Nanobody substitutions against ferrous iron transport protein A

The nanobody covers a surface of Corynebacterium ferrous iron transport protein A where strands lie beside helices. This surface offers an exposed stretch of backbone and a nonpolar patch bordered by charged side chains.

Target sequence: MRADQAPVDALVELPECCLRHAIESQPALALRMRELGFRPGVRVQMGRKVAGGARLVTIGSARYAVDAHTLRQLEVIPVAA

Starting nanobody: ELQLVESGGGLVQAGGSLTVSCAASGFTFSDLNLGWSRQAPGKERELVAAIKTDGTTEYADTVKGRFTISRDNAKNTLYLQMNSLKPEDTAMYYCAALRRVTLDGERIYRLYWGQGTQVTVSG

Modelled complex:
């Protein structure tokens, strides 16, 4: 699913093709997202909305705020409880 | 590294006023989107107010007309003026900073929190 559709407090995992849409439409963003830790196999905690319409996204110890348009470029798989 | 330090919290009577401050260091302050959130015991942290680099502000409905967020870029300081305080405003108040980590048109920010300052409103 696209990351903007993930519920609050969802734990998700990035698949092999997690940046496919970003690579096609915004290759500089895709490169930067990989540099920030958005890579296949990582687990991501999806958080609440914050100022500016962005959501909290946690990878390890790093906390990001990512807007809905950018989240729609990211494919994720829910981690079963 | 970006550091945020809140100050100005304390005990105040209902109906009173208080200003909390957040000093930022380790990054260009004028490039940060900033905000205040609060967390009461047993509750989740909630957004109180936000101010963008362009000066645009946003407030939670529960504080509109009573609280004012402002920034002083020359002093690297974020403020929250709280007026007409109610016991329900009792919480730990956290400064937040959003540092952009992407290029133009790309909206990914690294989020930083301060350690918080306690505001207690007694009736």
């Amino acid at each position: 699913m696209r990351a903007d559709q993930a519920p609050v407090d969802a734990l998700v995992e990035l698949p092999e093709c997690c940046l496919r849409h970003a690579i096609e439409s915004q290759p500089a963003l895709a490169l930067r997202m990989r540099e920030l830790g958005f890579r296949p196999g990582v687990r991501v905690q999806m958080g609440r909305k914050v100022a500016g319409g962005a959501r909290l996204v946690t990878i390890g110890s790093a906390r990001y705020a990512v807007d809905a348009h950018t989240l729609r470029q990211l494919e994720v798989i829910p981690v079963a409880a | 590294e970006l550091q945020l330090v809140e100050s100005g919290g304390g005990l105040v009577q209902a109906g009173g006023s208080l200003t909390v401050s957040c000093a930022a260091s380790g990054f260009t302050f004028s490039d940060l989107n900033l905000g205040w959130s609060r967390q009461a015991p047993g509750k989740e942290r909630e957004l109180v107010a936000a101010i963008k680099t362009d000066g645009t502000t946003e407030y939670a409905d529960t504080v509109k007309g009573r609280f004012t967020i402002s920034r002083d870029n020359a002093k690297n300081t974020l403020y929250l003026q709280m007026n007409s305080l109610k016991p329900e405003d009792t919480a730990m108040y956290y400064c937040a900073a959003l540092r952009r980590v992407t290029l133009d048109g790309e909206r990914i920010y690294r989020l930083y929190w301060g350690q918080g300052t306690q505001v207690t409103v007694s009736g």

Every structure and effect on binding described here comes from computation, not experiment. Numbering runs sequentially along each chain and follows no antibody scheme, and residues belong to the nanobody unless marked as the target's.

At the start, the third binding loop, CDR3, pairs its backbone with target R63, A65 and D67, while framework residues meet target R48 and A51. Each step makes substitutions in the working design, the best variant so far, and is compared with it.

1. Does the T102V and R107E variant represent a predicted improvement in binding? Result: No, a large regression. In CDR3, T102 only grazes the target, while R107 forms a backbone hydrogen bond and a salt bridge with target D67. The variant has no reliable placement. Glutamate probably repels that aspartate, although the effect of T102V cannot be separated out.

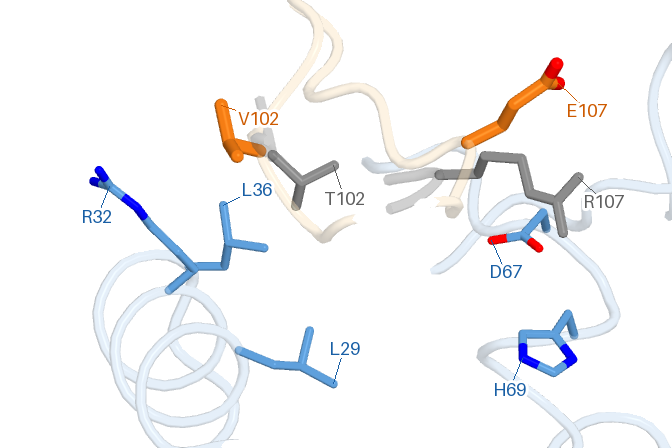
R107E and T102V near target L29, R32, L36 and D67, with old side chains gray, new ones orange and target residues blue. Throughout, dashed lines are the polar contacts of just the one model drawn; the text goes by what most predictions agree on, which may be fewer bonds.

2. Briefly: Y109M and predicted binding? Result: Impairs it severely. Y109 in CDR3 pairs its backbone with target A65, and with methionine the binding arrangement becomes uncertain. Methionine can offer the same backbone bond, so the aromatic ring may help support the loop or cover the target strand.

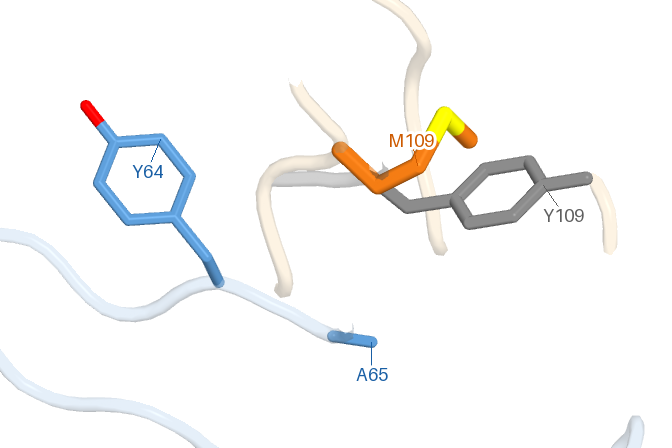
Y109M beside target Y64 and A65, with the variant overlaid on the earlier pose.

3. Is predicted binding worse or better with V101W and R110Q? Result: Much worse. V101 in CDR3 rests against target L36 and Y64, and its backbone hydrogen-bonds to target R32. R110 also leans on target Y64. No dependable complex emerges for the variant, and this pair alone cannot show which substitution is responsible.

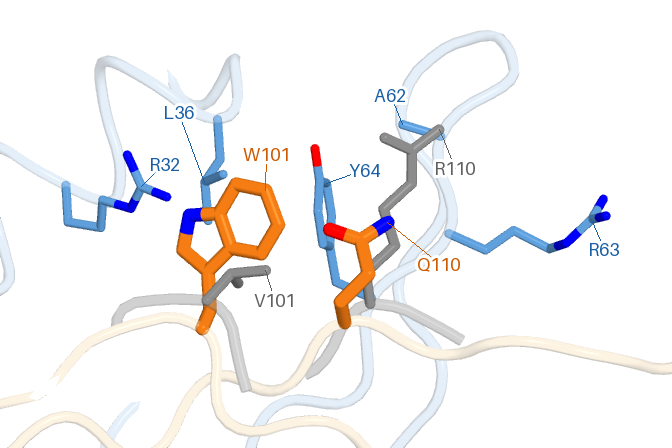
V101W and R110Q with target R32, L36, R63 and Y64.

4. Is the nanobody expected to bind better with V101W alone? Result: No, far worse. Even with R110 retained, tryptophan is enough to leave the complex poorly defined. Its double ring is probably too bulky for the space that valine occupies against target L36 and Y64.

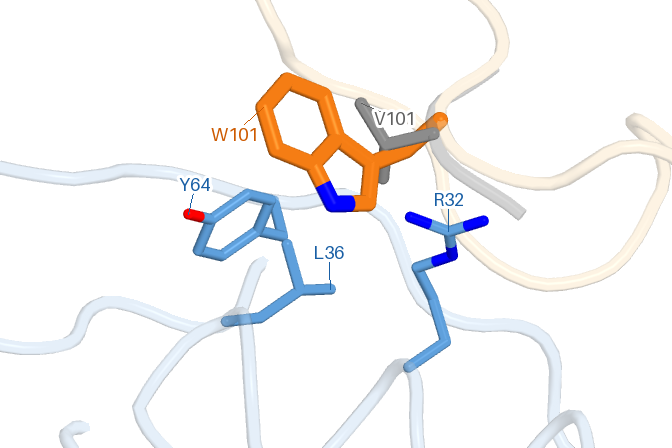
V101W with target R32, L36 and Y64.

5. Would the E58W and L98M variant be predicted to bind better or worse than the working design? Result: Far worse. E58 in CDR2 lightly brushes target A51 and G52, as L98 in CDR3 does target A51 and A65. The variant's contacts cannot be trusted. A bulky ring or a longer chain might crowd these small residues, but such faint contacts do not settle the cause.

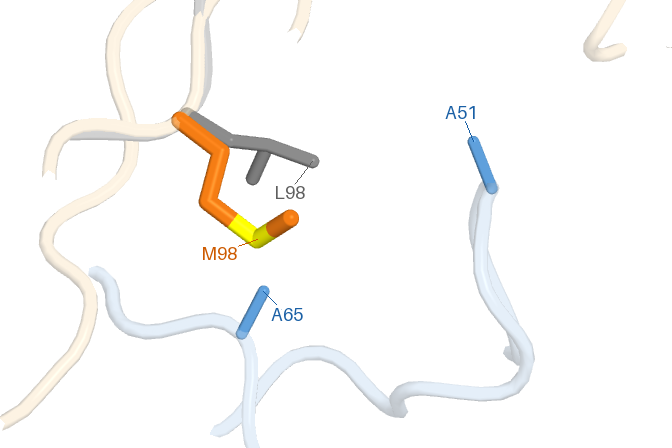
L98M near target A51 and A65, with the variant overlaid on the earlier pose.

6. Does the R107Y and I108Y variant represent an improvement in modelled binding? Result: No, a large regression. I108 in CDR3 nestles among target M33, L36, Y64, V66 and T70, next to the salt bridge from R107 to target D67. The variant finds no convincing fit. Tyrosine removes the charge at 107 and may overfill the site at 108, and either could matter.

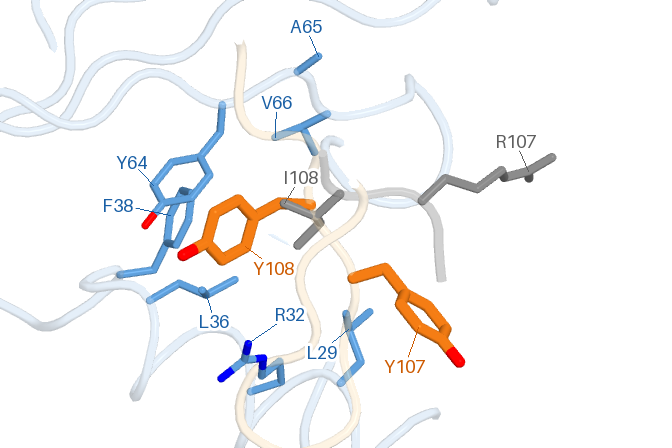
I108Y and R107Y near target L29, L36, F38 and V66, overlaid on the earlier pose.

7. Briefly: T102D plus R110Y, and predicted binding? Result: Impairs it greatly. T102 skims target L29, R32 and L36, and R110 lies against target Y64. Where their replacements sit is unclear. Aspartate may be poorly suited to the nearby leucines, or tyrosine may fit less readily than flexible arginine.

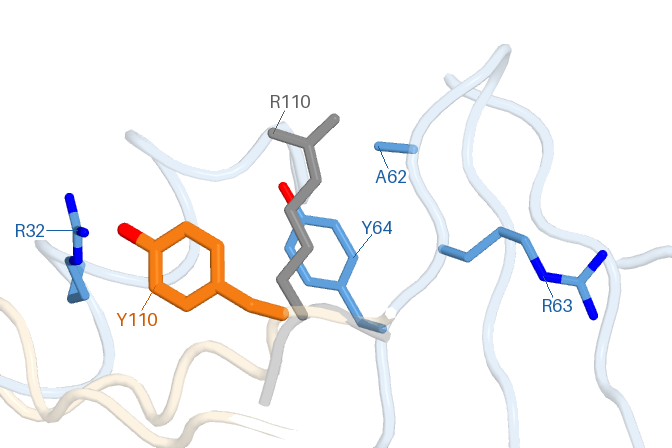
R110Y near target A62, R63 and Y64, overlaid on the earlier pose.

8. Is computed binding worse or better with V101L? Result: Better. Leucine keeps the backbone hydrogen bond to target R32 and the packing against target L36 and Y64, although R110 loses its contact with that tyrosine. One extra carbon plausibly fills the nonpolar space more fully without the bulk of tryptophan. V101L enters the working design.

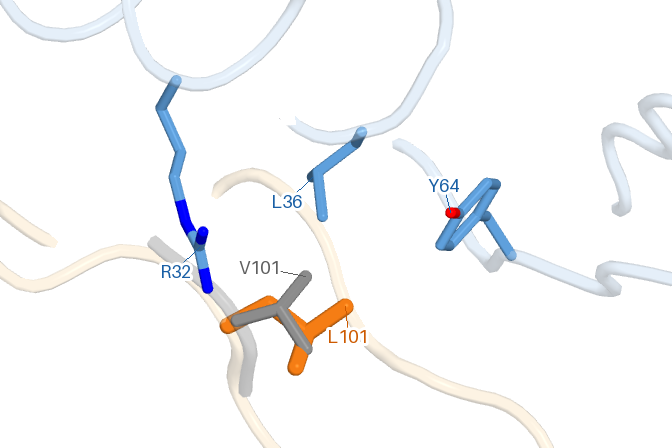
V101L with target R32, L36 and Y64.

9. Is the nanobody predicted to bind better with E58D and L98G? Result: No, much worse. In the current working design, E58 forms a salt bridge with target K49 and hydrogen-bonds to the backbone of target G52, while L98 rests on target A65. Neither replacement holds a steady contact, probably for lack of reach. E44 also loses its salt bridge to target R48, and A50 leaves target A51. New packing by R110 and L111 does not compensate.

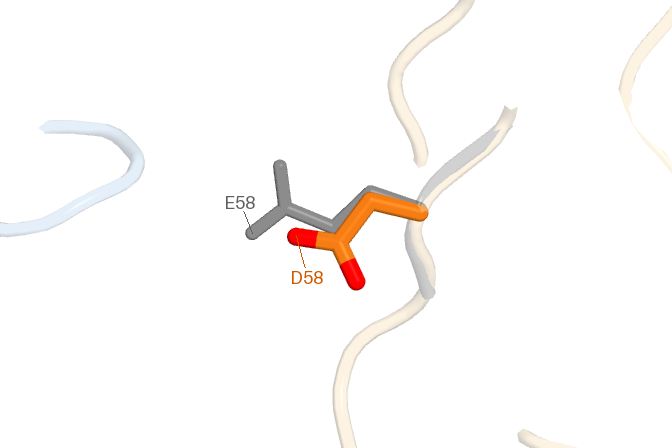
E58D, with the old binder overlaid on the new pose and no target residue close enough to draw.

10. Would the T102W and L111V variant be expected to bind better or worse than the working design? Result: Better. Where threonine hardly reaches the target helix, W102 lies against target A28, L29 and R32. V111, late in CDR3, keeps the backbone bond to target R63 and packs against target L56, R63, Y64 and A65. L98, R107 and R110 gain contacts too. A broad ring may suit the helix face and compact valine the strand, but neither earns separate credit. Both are carried forward.

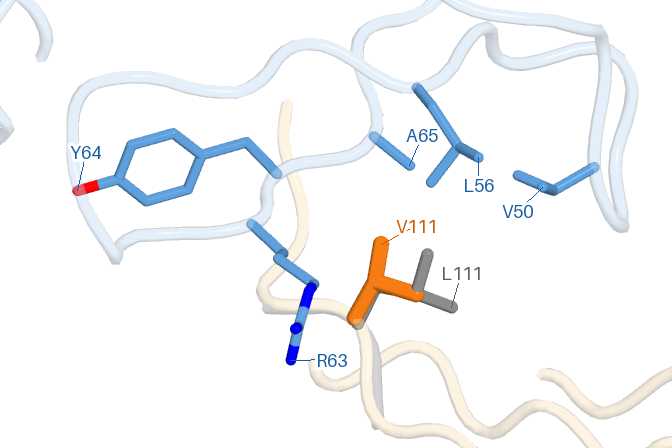
L111V with target V50, L56, R63, Y64 and A65.

11. Does the R107K and V111I variant represent a predicted improvement in binding? Result: No, a large regression. Lysine keeps the backbone bond to target D67 and touches target L29, but loses arginine's salt bridge and its hydrogen bonds to target Q26, T70 and Q73. I111 meets target V50 and R63, giving up valine's backbone bond and its packing on target L56, Y64 and A65. The salt bridge from E44 to target R48 also goes. Side-chain shape seems to matter even when charge and nonpolar character are conserved.

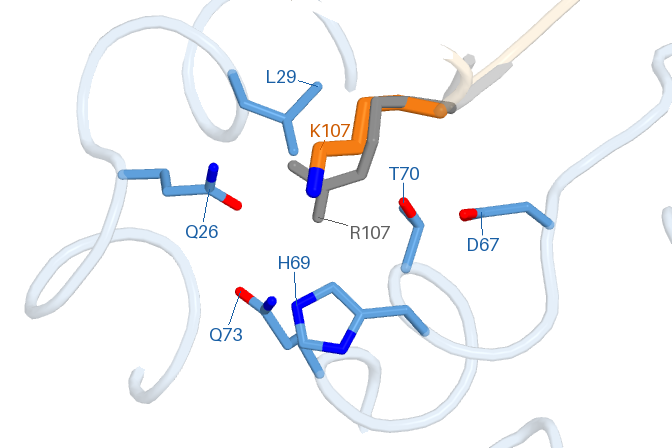
R107K with target Q26, L29, D67, T70 and Q73.

12. Briefly: A50R plus W102P, and modelled binding? Result: Impairs it sharply. A50 in CDR2 sits against target A51, and W102 covers target A28, L29 and R32. The variant cannot be placed with confidence. Arginine may be too large for alanine's spot, while proline removes the aromatic surface and could distort CDR3.

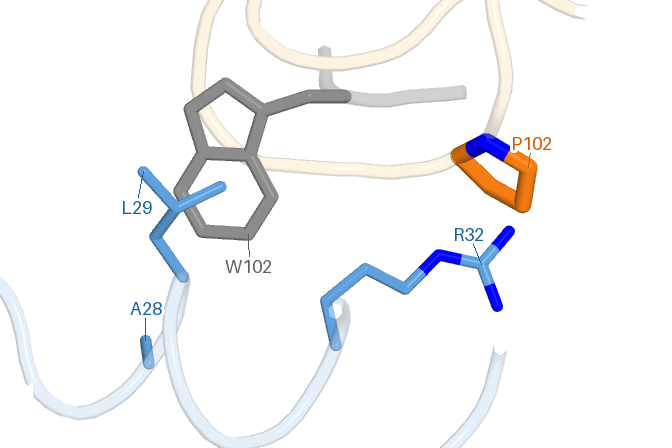
W102P near target A28, L29 and R32, overlaid on the earlier pose.

13. Is predicted binding worse or better with L98F and I108W? Result: Far worse. L98 contacts target V50 and A65, and I108 contacts target L36 and V66. With the aromatic replacements, no trustworthy arrangement appears. Both remain hydrophobic, so excess bulk at one or both sites is the likelier cause.

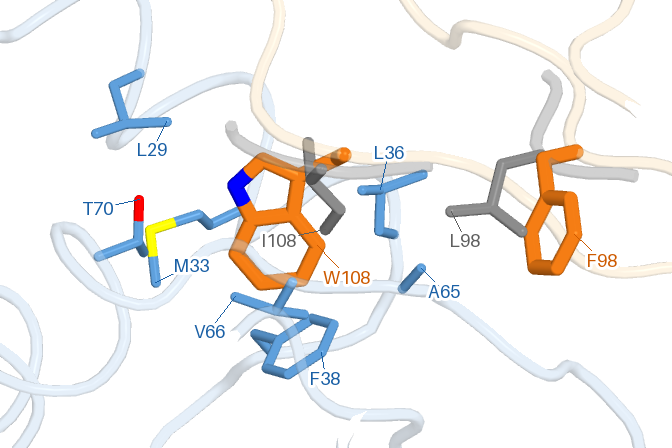
I108W and L98F with target M33, L36, F38, A65 and V66.

14. Is the nanobody expected to bind better with G55L? Result: No, about the same. Neither glycine nor leucine at this CDR2 position makes a lasting contact with the target, so the added side chain apparently has nothing to grip. The working design stays unchanged.

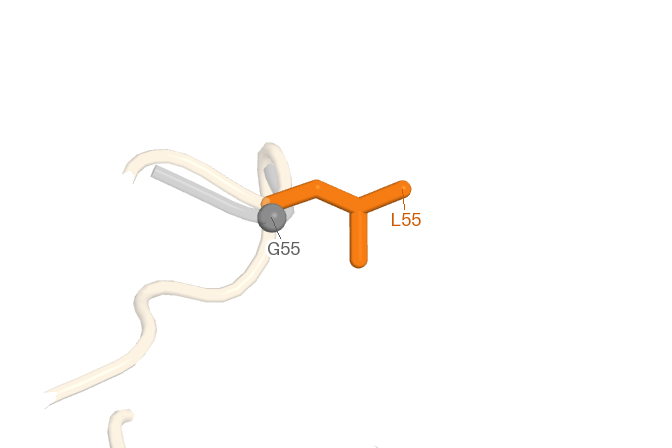
G55L, with no target residue close enough to draw.

15. Would the L101T variant be predicted to bind better or worse than the working design? Result: Worse. Threonine retains the backbone bond to target R32 and the contact with target L36, but no longer reaches target Y64. Elsewhere, I108 gains target T70, while L47 loses target K49 and L98 loses target V50. A smaller, more polar side chain probably underfills the site.

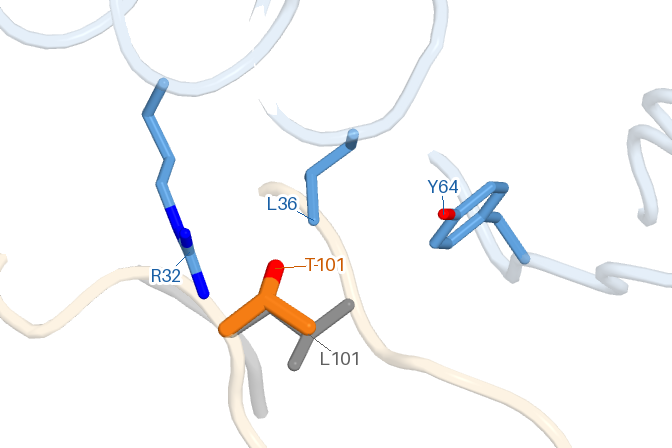
L101T with target R32, L36 and Y64.

16. Does the L101E variant represent an improvement in computed binding? Result: No, a large regression. Leucine's fit against target L36 and Y64 gives way to an uncertain complex. Although target R32 is nearby, the cost of burying a negative charge in this nonpolar site probably outweighs any attraction to it.

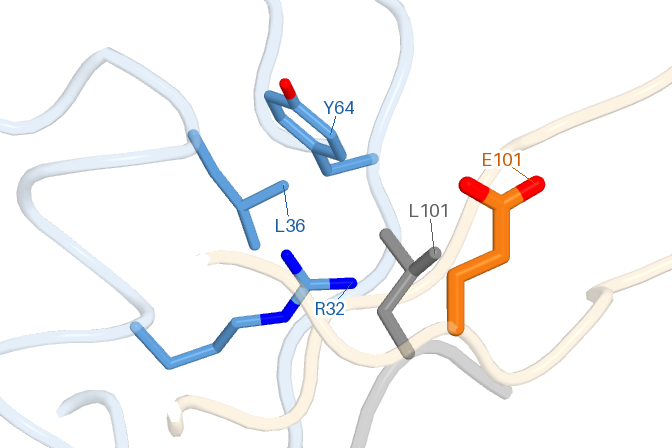
L101E near target R32, L36 and Y64, overlaid on the earlier pose.

17. Briefly: G55L plus D104Y, and predicted binding? Result: Improves it. Neither position steadily touches the target before or after. Elsewhere, K52 gains contact with target G52, and R110 loses target Y64. Since G55L alone changes little, the gain points to D104Y in CDR3, by itself or together with L55, though the contacts do not explain how. Both substitutions are carried forward.

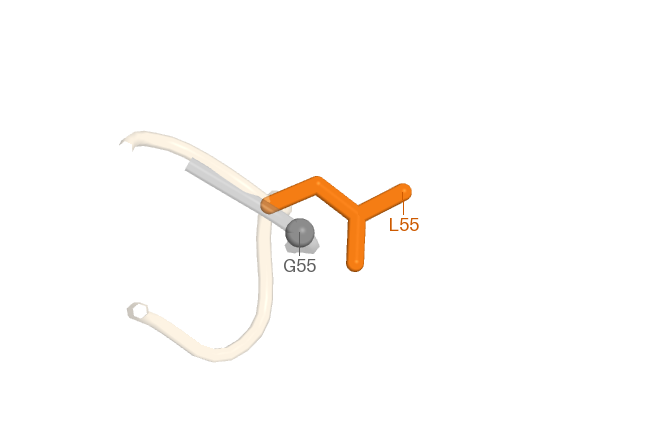
G55L, with no target residue near enough to be shown.

18. Is modelled binding worse or better with K52Q and L101D? Result: Much worse. K52 in CDR2 touches target G52, and L101 sits against target L36 and Y64. The variant has no well-defined position on the target. Aspartate plausibly suffers the same penalty as glutamate at 101, although K52Q may contribute.

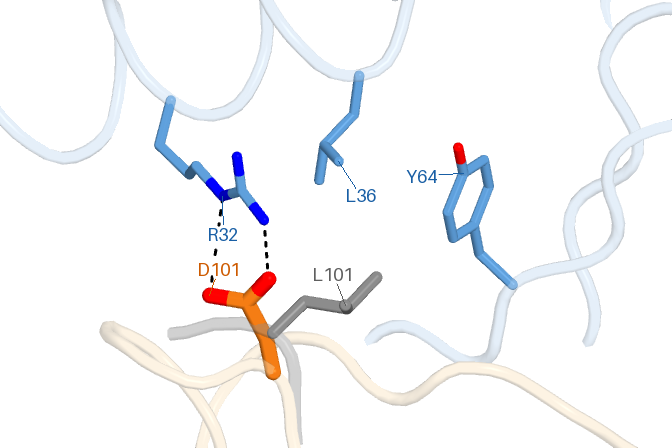
L101D with target R32, L36 and Y64.

The best design overall is the variant from step 17, which carries G55L, V101L, T102W, D104Y and L111V. Its predicted binding is far better than that of the start, and its interface is modelled with confidence.

Final nanobody: ELQLVESGGGLVQAGGSLTVSCAASGFTFSDLNLGWSRQAPGKERELVAAIKTDLTTEYADTVKGRFTISRDNAKNTLYLQMNSLKPEDTAMYYCAALRRLWLYGERIYRVYWGQGTQVTVSG

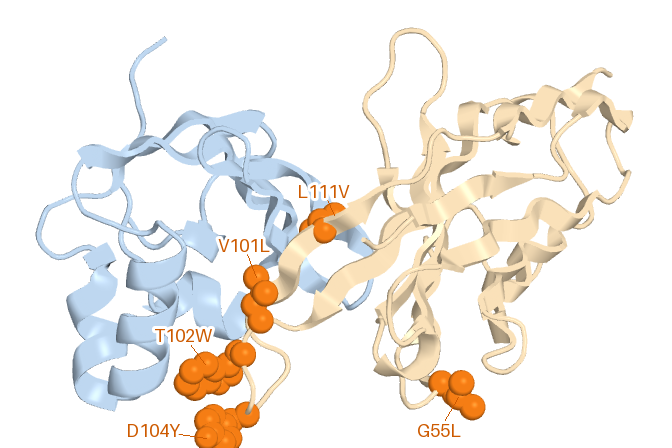
The whole final complex, with the target pale blue, the binder pale orange and side chains that differ from the start as orange spheres.

For this target, the predictions favor a CDR3 whose backbone at 107, 109 and 111 pairs with target D67, A65 and R63. Position 101 gives the clearest side-chain lesson: against target L36 and Y64, medium-sized, nonpolar leucine does best of those tried. Tyrosine is preferred to methionine at 109. Paired substitutions give less direct support for tryptophan at 102 on the helix, arginine at 107 beside target D67, and aliphatic side chains in L98, I108 and V111. Around target K49 to G52, the favored design keeps a small A50 and the long reach of K52 and E58.

The predictions argue against tryptophan, threonine or an acid at 101. More tentatively, they discourage aromatic bulk at 98 and 108, shortened side chains at 58 and 98, and replacing R107, even with lysine.